Side-chain swaps in an antibody against the SPT6 S1 motif domain

This site asked a binder to handle two kinds of chemistry at once. A loop crowded with charged side chains lay beside strands that mixed greasy residues with polar ones, and any polar group covered by an antibody would need a partner to replace the water it lost. The target was the S1 motif domain of the transcription elongation factor SPT6 homolog from Arabidopsis thaliana, and the binder was an antibody Fv.

Target sequence: GRIVQASVRRLQNGRAICVLDSGLTGMLMKEDFSDDGRDIVDLADQLKEGDILTCKIKSIQKQRYQVFLICK

Starting design: VH: QVQLVQSGAEVKKPGASVKVSCKAFGYTFTKSNIHWVRQAPGQGLEWVGWIYPKSGKTKYAQKFQGRVTMTRDTSISTAYMELSRLRSDDTAVYYCARLWDFIITRQKEVWGQGTMVTVSS VL: DIQMTQSPSSVSASVGDRVTIACRASQDVDGYVNWYQQRPGKAPQLLIYAASFLQSGVPSRFSGSGSGTDFTLTINSLQPEDFATYYCQQNYKGIRTFGGGTKLEIK

This is the structural model for those sequences.
């Protein structure tokens, strides 16, 4: 539930691959960006490499040093 | 430079409609919602709604549902807000704005200069 | 729609004072509360986003805190340029609601 900042490194296959301040990899799925009801078809319509997002950690994949993000 | 420029002041009678325009400069118009916020003289801020320019999808505050219509023309990077069946308590400055939406590298909010709409008999 | 109840409606304070402004949401807003400053005749300016994050260029004397339904804006060591009206705003699930505002006046 903590709010973190994540830097977008790549936009690929309907997801944003981000790096957190801690160095962890964060994965943002298109359905987890924005909950205002706008119909997002492709995250590349919204984001670009180098963008810094304010998100929450949705879940943790400890074995991969990865988290899933939610920016809602 | 990133900028939102609004149409000029309007004087209307009760029962009429007003349409305010908001032209965007310096950024990709379709990537961010355009919000409308009004402020009656001496009063607080009141959110009216947003439009997502890429799809034209809208969301309105419940108070304005049925009286407000937001549209856009992406070919000229312009958003519009139309408010119908005007009442004297609709007298306000109407702002368009690109508000913070989780992307902090595009972190400056951008507000238009405001459009005064006066409704008087 | 979520209501934001802001208090006090006005504050009279001196330069150097610490000022605290409160907002209460009618339901849990998941920490998505923003704070705005508005000077007379000007559009509002964002100070704090997501409860506690300082917008770029905002002096460190401004801070925000809170969770659930209760949120505060604090100005440490009030300066003459802080003389303005302050609004909280919730930004939960695509709807924005402003508080009623707090007018900060210098004694």
């Amino acid at each position: 539930g903590r709010i973190v900042q994540a830097s977008v490194r790549r936009l690929q296959n309907g997801r944003a691959i981000c790096v957190l301040d801690s160095g962890l990899t964060g994965m943002l799925m298109k359905e987890d960006f924005s909950d205002d009801g706008r119909d997002i078809v492709d995250l590349a319509d919204q984001l670009k490499e180098g963008d810094i997002l304010t998100c929450k950690i949705k879940s943790i994949q400890k074995q991969r040093y990865q988290v899933f993000l939610i920016c809602k | 430079q990133v900028q939102l420029v609004q149409s000029g002041a309007e004087v209307k009678k009760p029962g009429a409609s007003v349409k305010v325009s908001c032209k965007a400069f310096g950024y990709t118009f379709t990537k961010s919602n355009i919000h409308w916020v009004r402020q009656a003289p001496g009063q607080g801020l009141e959110w009216v709604g947003w439009i997502y320019p890429k799809s034209g999808k809208t969301k309105y505050a419940q108070k304005f549902q049925g009286r407000v219509t937001m549209t856009r023309d992406t070919s000229i990077s312009t958003a519009y807000m139309e408010l119908s069946r005007l009442r004297s308590d609709d007298t306000a400055v109407y702002y368009c704005a690109r508000l913070w939406d989780f992307i902090i590298t595009r972190q400056k909010e951008v507000w238009g200069q405001g459009t005064m709409v006066t409704v008087s008999s | 729609d979520i209501q934001m109840t802001q208090s006090p409606s006005s504050v009279s304070a001196s330069v150097g004072d610490r000022v605290t402004i409160a907002c209460r949401a009618s339901q849990d807003v998941d920490g998505y509360v923003n704070w705005y400053q508005q000077r007379p005749g000007k559009a509002p300016q964002l100070l704090i986003y997501a409860a506690s994050f300082l917008q770029s260029g905002v002096p460190s004397r401004f801070s925000g805190s809170g969770s659930g339904t209760d949120f505060t804006l604090t100005i440490n060591s009030l300066q003459p340029e802080d003389f303005a009206t302050y609004y909280c705003q919730q930004n939960y699930k695509g709807i924005r609601t402003f508080g009623g505002g707090t007018k900060l006046e210098i004694k």

Every structure and outcome here was computed, with variants compared on their predicted interfaces, and none was measured. At each step a script made one swap in the incumbent, the best design so far. Residues are numbered sequentially along each chain, not by an antibody scheme.

1. The heavy-chain I104W variant had higher predicted affinity than the start and became the incumbent. In CDR-H3, the isoleucine had rested against target Q5 and I52 and paired its backbone with I52, whereas the tryptophan held no steady contact in this model. Elsewhere, heavy-chain F102 reached target C55, and light-chain A50 and F53 reached target I3 and T54, respectively. The larger ring may have helped indirectly, by changing how its neighbours sat.

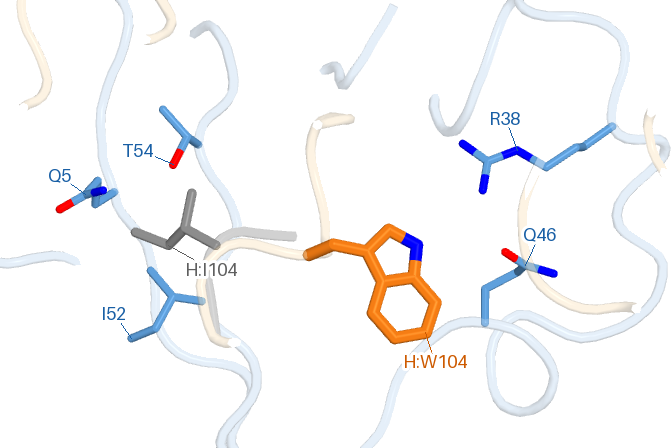
Heavy-chain I104W, with the old side chain in gray, the new one in orange, and target Q5, R38, Q46, I52 and T54 in blue. Only one of the repeated predictions is pictured each time, with dashes for its possible hydrogen bonds; the text counts only contacts that most of the models share.

2. Against the incumbent, heavy-chain F102E lost on predicted affinity. This CDR-H3 residue kept its backbone hydrogen bond with target T54 and lay against T54 and C71, but gave up the phenyl ring's contacts with C55 and K72. Light-chain Y49 and F53 also left target T54. A carboxylate was probably a poor substitute for a ring so near the target's acidic loop.

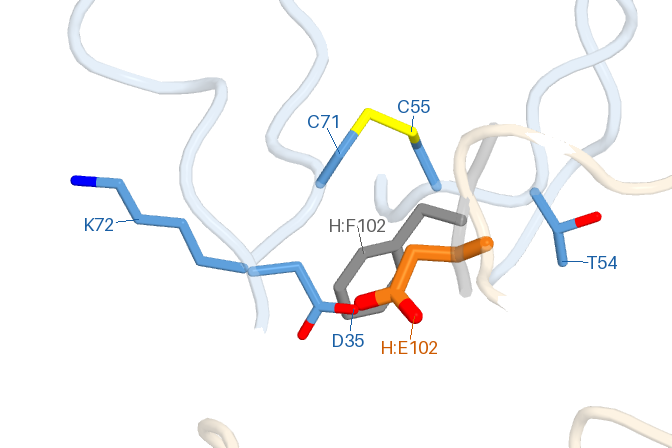
Heavy-chain F102E with target D35, T54, C55, C71 and K72.

3. Next came heavy-chain R106N, and the prediction was reduced binding. The CDR-H3 arginine had formed a salt bridge with target D51. Asparagine, shorter and neutral, found no lasting partner, so the missing charge pair was the likely cost.

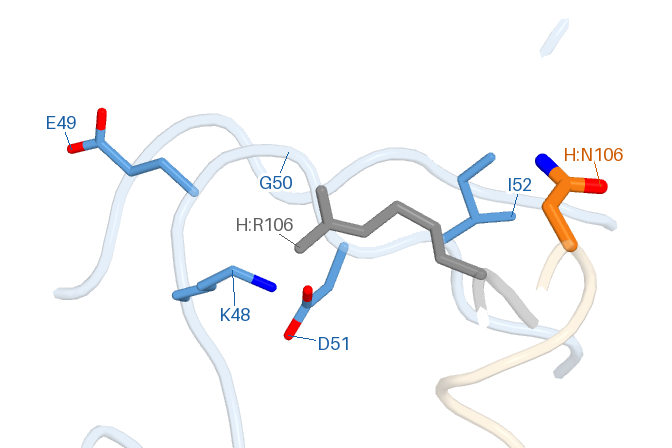
Heavy-chain R106N with target K48, E49, G50, D51 and I52.

4. When heavy-chain F102R was introduced, modelled binding improved, and the swap was carried forward. Arginine preserved the backbone bond with target T54 and the contacts with C71 and K72, while trading packing at C55 for packing at T54. Its long stem could plausibly do some of the ring's work, and its charge may have suited the nearby acidic loop better than glutamate's had.

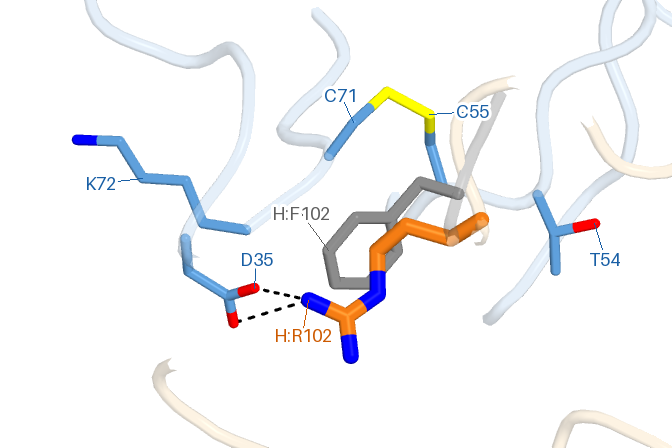
Heavy-chain F102R with target D35, T54, C55, C71 and K72.

5. For heavy-chain I103V, predicted binding was up, giving a new incumbent. Valine kept this CDR-H3 position against target F33 and L53 and added C71, although heavy-chain R102 lost touch with target K72. Being one carbon smaller, it may have settled more easily into this hydrophobic patch.

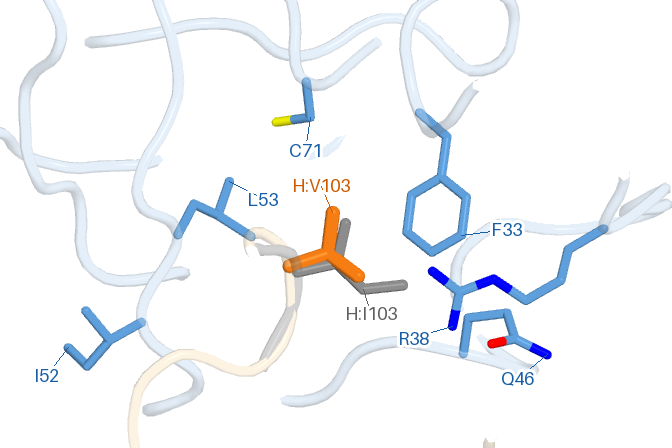
Heavy-chain I103V with target F33, I52, L53 and C71.

6. The light-chain Y32Q variant had far lower predicted affinity than the incumbent. The CDR-L1 tyrosine had leaned on target I3 and K56 and hydrogen-bonded to the backbone of T54. Glutamine sustained none of this, and light-chain A50 also lost target I3. The spot appeared to need both a broad ring and a polar tip.

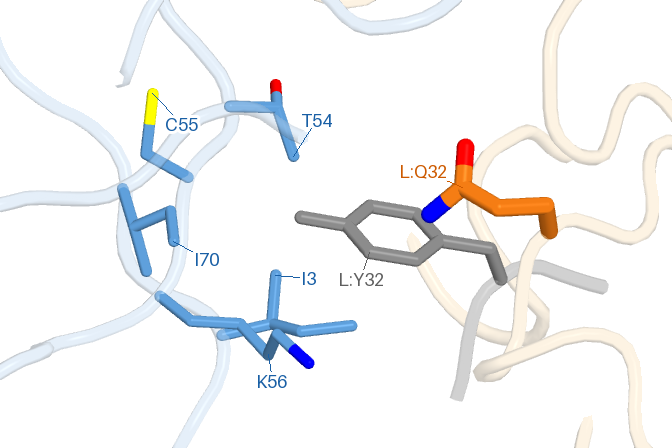
Light-chain Y32Q with target I3, T54, C55, K56 and I70.

7. Against the incumbent, the reversal heavy-chain R102F lost on computed affinity. Phenylalanine regained target C55 and K72, but its neighbours rearranged: heavy-chain V103 exchanged target C71 for D51, and heavy-chain W104 left target Q46 for a backbone bond with I52. The ring's extra packing did not pay, in line with the preference for arginine in step 4.

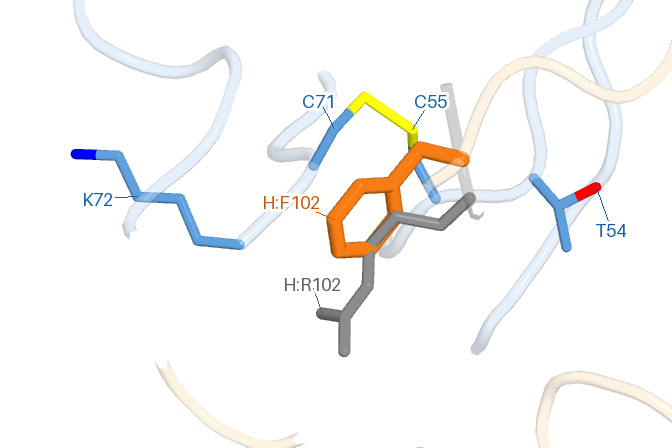
Heavy-chain R102F with target T54, C55, C71 and K72.

8. Heavy-chain Y52E came next, was predicted to enhance binding, and was kept. The CDR-H2 tyrosine had touched target R38 and hydrogen-bonded to Q46. Glutamate stayed against R38 and bonded to the backbone of D39, while heavy-chain K31 and N33 gained bonds to target R38 and the D36 backbone, respectively. A better fit along this loop may have outweighed some lost contacts and the like charge of target D39 close by.

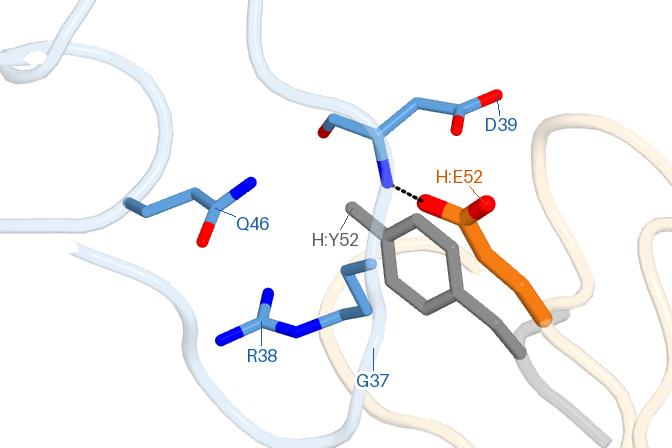
Heavy-chain Y52E with target G37, R38, D39 and Q46.

9. When heavy-chain K31S was introduced, predicted binding was essentially unchanged, and the incumbent stayed. Both residues bonded to target R38 through their own CDR-H1 backbone, which probably explained why the side chain mattered so little.

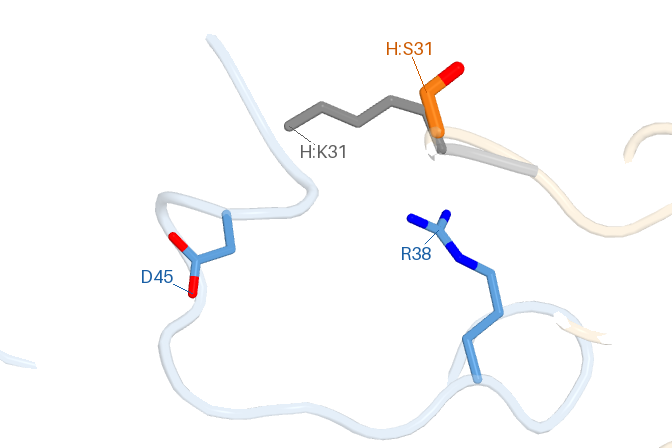
Heavy-chain K31S with target R38 and D45.

10. For heavy-chain D101E, modelled binding was sharply down. The CDR-H3 aspartate had nestled against target D36 and bonded to its backbone, despite the negative charges of D35 and D36. Glutamate remained near both acids and gained a salt bridge with target R38, but lost the hold on D36, as did heavy-chain N33. One extra methylene seemed to spoil a close fit that the new charge pair could not replace.

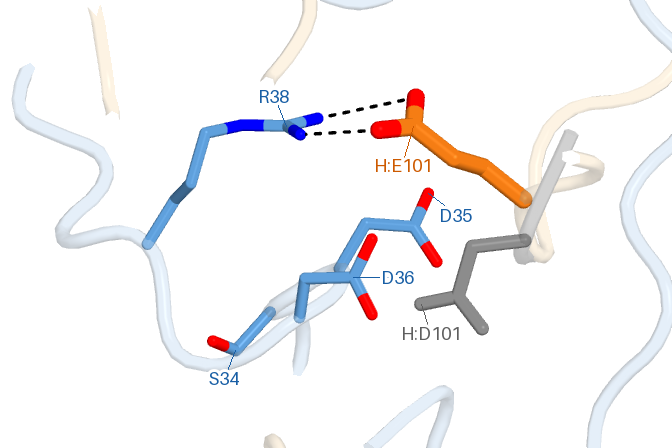
Heavy-chain D101E with target S34, D35, D36 and R38.

11. The light-chain D30Q variant had predicted affinity similar to the incumbent's and was not kept. In CDR-L1, a salt bridge and packing with target K56 gave way to a hydrogen bond to the same lysine. A neutral polar partner apparently served about as well as a charged one.

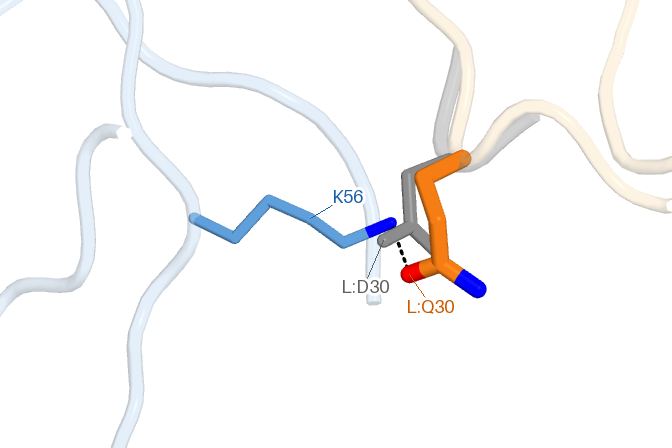
Light-chain D30Q with target K56.

12. Against the incumbent, heavy-chain W104S lost on predicted affinity. By this stage the tryptophan lay against target T54 and hydrogen-bonded to it, besides pairing its backbone with I52. Serine kept that pairing and added a bond to the I52 backbone, but let go of T54. Together with step 1, this suggested that a large ring was useful here.

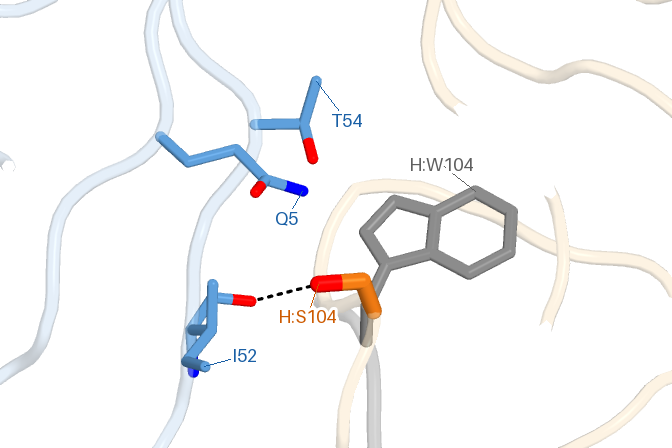
Heavy-chain W104S with target Q5, I52 and T54.

13. Next came light-chain A50W, and the prediction was greatly reduced binding. The CDR-L2 alanine had fitted against target I3 and T54. The variant could not be placed reliably on the target, so its contacts offered no explanation, though crowding by the bulky ring was a reasonable guess.

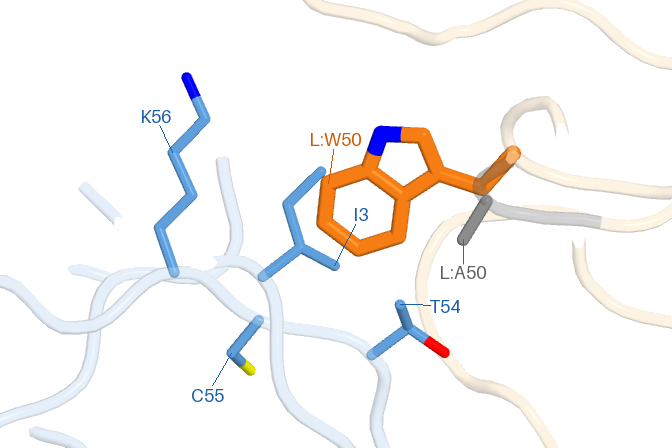
Light-chain A50W with target I3, T54, C55 and K56.

14. When heavy-chain R102Q was introduced, computed binding was greatly weakened. In the incumbent, arginine lay along target C71 and K72 and bonded to the K72 backbone, while its own backbone engaged D35 and T54. Glutamine kept much of this, but lacked the charge and the bond to K72. Heavy-chain K57 also lost its salt bridge with target D39, and light-chain Y32 its bond to target T54, so the damage may have been partly indirect.

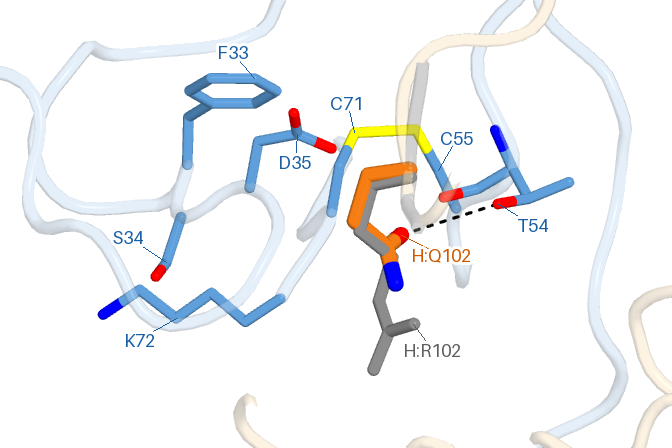
Heavy-chain R102Q with target D35, T54, C71 and K72.

15. For heavy-chain R102N, predicted binding was steeply down. No trustworthy pose emerged, so the new contacts were unknown. Asparagine is neutral and even shorter than glutamine, and presumably could not match arginine's reach to target C71 and K72.

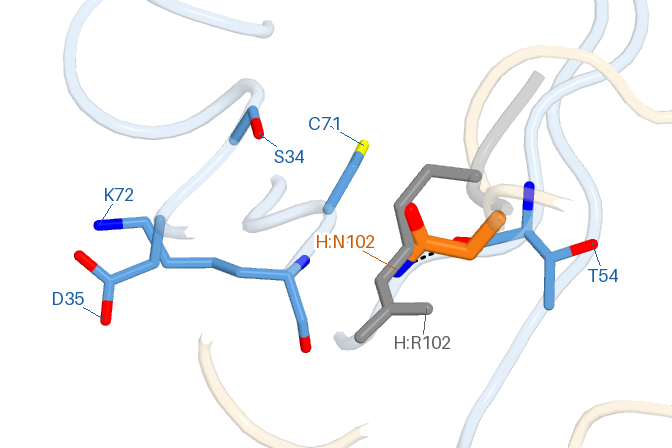
Heavy-chain R102N with target S34, D35, T54, C71 and K72.

16. The heavy-chain H35R variant had far lower modelled affinity than the incumbent. The CDR-H1 histidine's hydrogen bond to target D36 became a salt bridge, but heavy-chain W50 came away from D36, and heavy-chain R102 lost a bond from its backbone to target T54. Arginine was probably too long for this position, disturbing its neighbours despite its complementary charge.

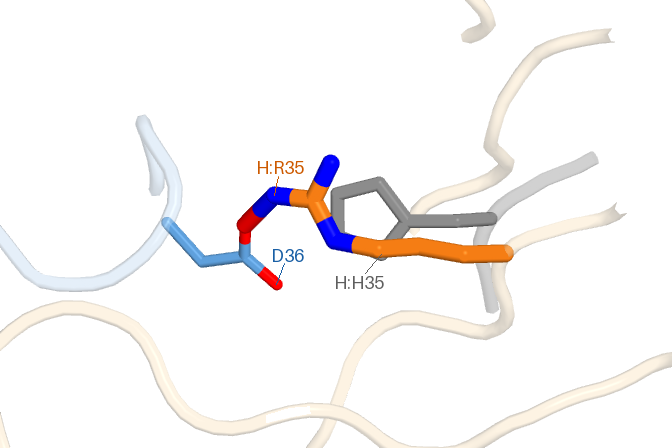
Heavy-chain H35R with target D36.

17. Against the incumbent, light-chain Y49D lost heavily on predicted affinity. This framework tyrosine had hydrogen-bonded to target Q5 and rested on T54. Aspartate bonded to T54 but supplied neither original contact, and the backbone of heavy-chain R102 lost bonds to target D35 and T54. The ring may have braced CDR-H3 as well as covering the target strand.

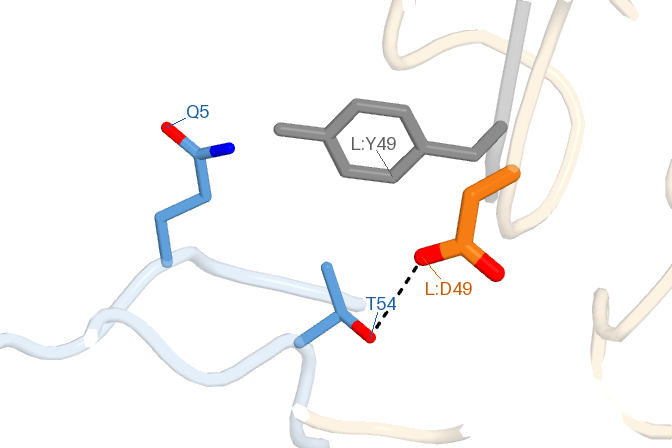
Light-chain Y49D with target Q5 and T54.

18. Heavy-chain R102G came next and was predicted to reduce binding severely. Glycine removed the side chain that had met target C71 and K72, and may also have loosened CDR-H3 where its backbone engaged D35 and T54. The modelled complex was too uncertain to confirm either explanation.

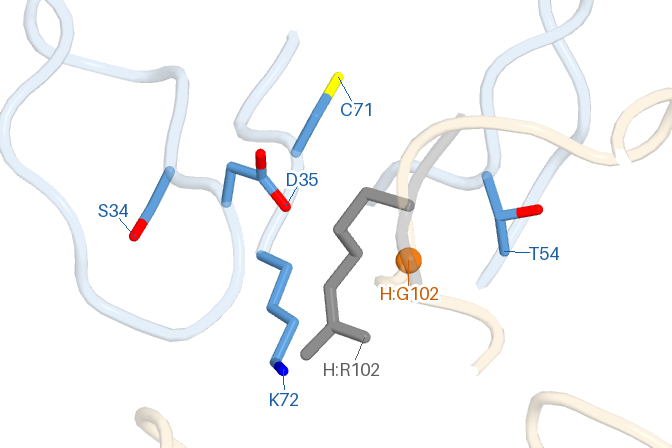
Heavy-chain R102G with target S34, D35, T54, C71 and K72.

The best design overall was the incumbent from step 8, carrying heavy-chain Y52E, F102R, I103V and I104W with an unchanged light chain. Its predicted binding was far better than the start's, and its interface was modelled with confidence.

Final design: VH: QVQLVQSGAEVKKPGASVKVSCKAFGYTFTKSNIHWVRQAPGQGLEWVGWIEPKSGKTKYAQKFQGRVTMTRDTSISTAYMELSRLRSDDTAVYYCARLWDRVWTRQKEVWGQGTMVTVSS VL: DIQMTQSPSSVSASVGDRVTIACRASQDVDGYVNWYQQRPGKAPQLLIYAASFLQSGVPSRFSGSGSGTDFTLTINSLQPEDFATYYCQQNYKGIRTFGGGTKLEIK

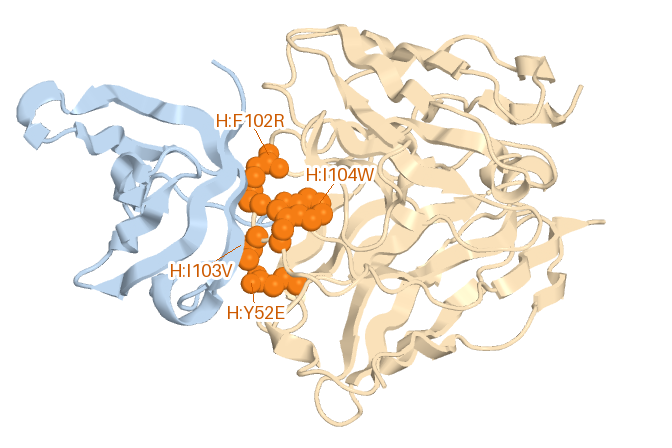
The whole final complex, with the target in pale blue, the binder in pale orange, and side chains that differ from the start as orange spheres.

The predictions favored an interface built around heavy-chain CDR-H3, with its backbone paired to target I52 and T54. Within that loop they preferred a short aspartate at 101 against target D36, a long, positive arginine at 102 along target C71 and K72, a compact valine at 103 on target F33 and L53, and a large aromatic at 104. Heavy-chain R106 also beat asparagine, although its salt bridge was absent from the final model.

Around this core, the models favored heavy-chain H35 and E52 facing the charged loop, and light-chain Y32, Y49 and a small A50 covering target I3, Q5 and T54. Heavy-chain 31 and light-chain 30 each tolerated a neutral polar replacement. The predicted pitfalls were replacing the arginine at heavy-chain 102, trading the light-chain tyrosines or heavy-chain W104 for smaller polar residues, and adding bulk at light-chain 50. Lengthening heavy-chain 35 or 101 was also disfavored, even though each swap brought a new salt bridge.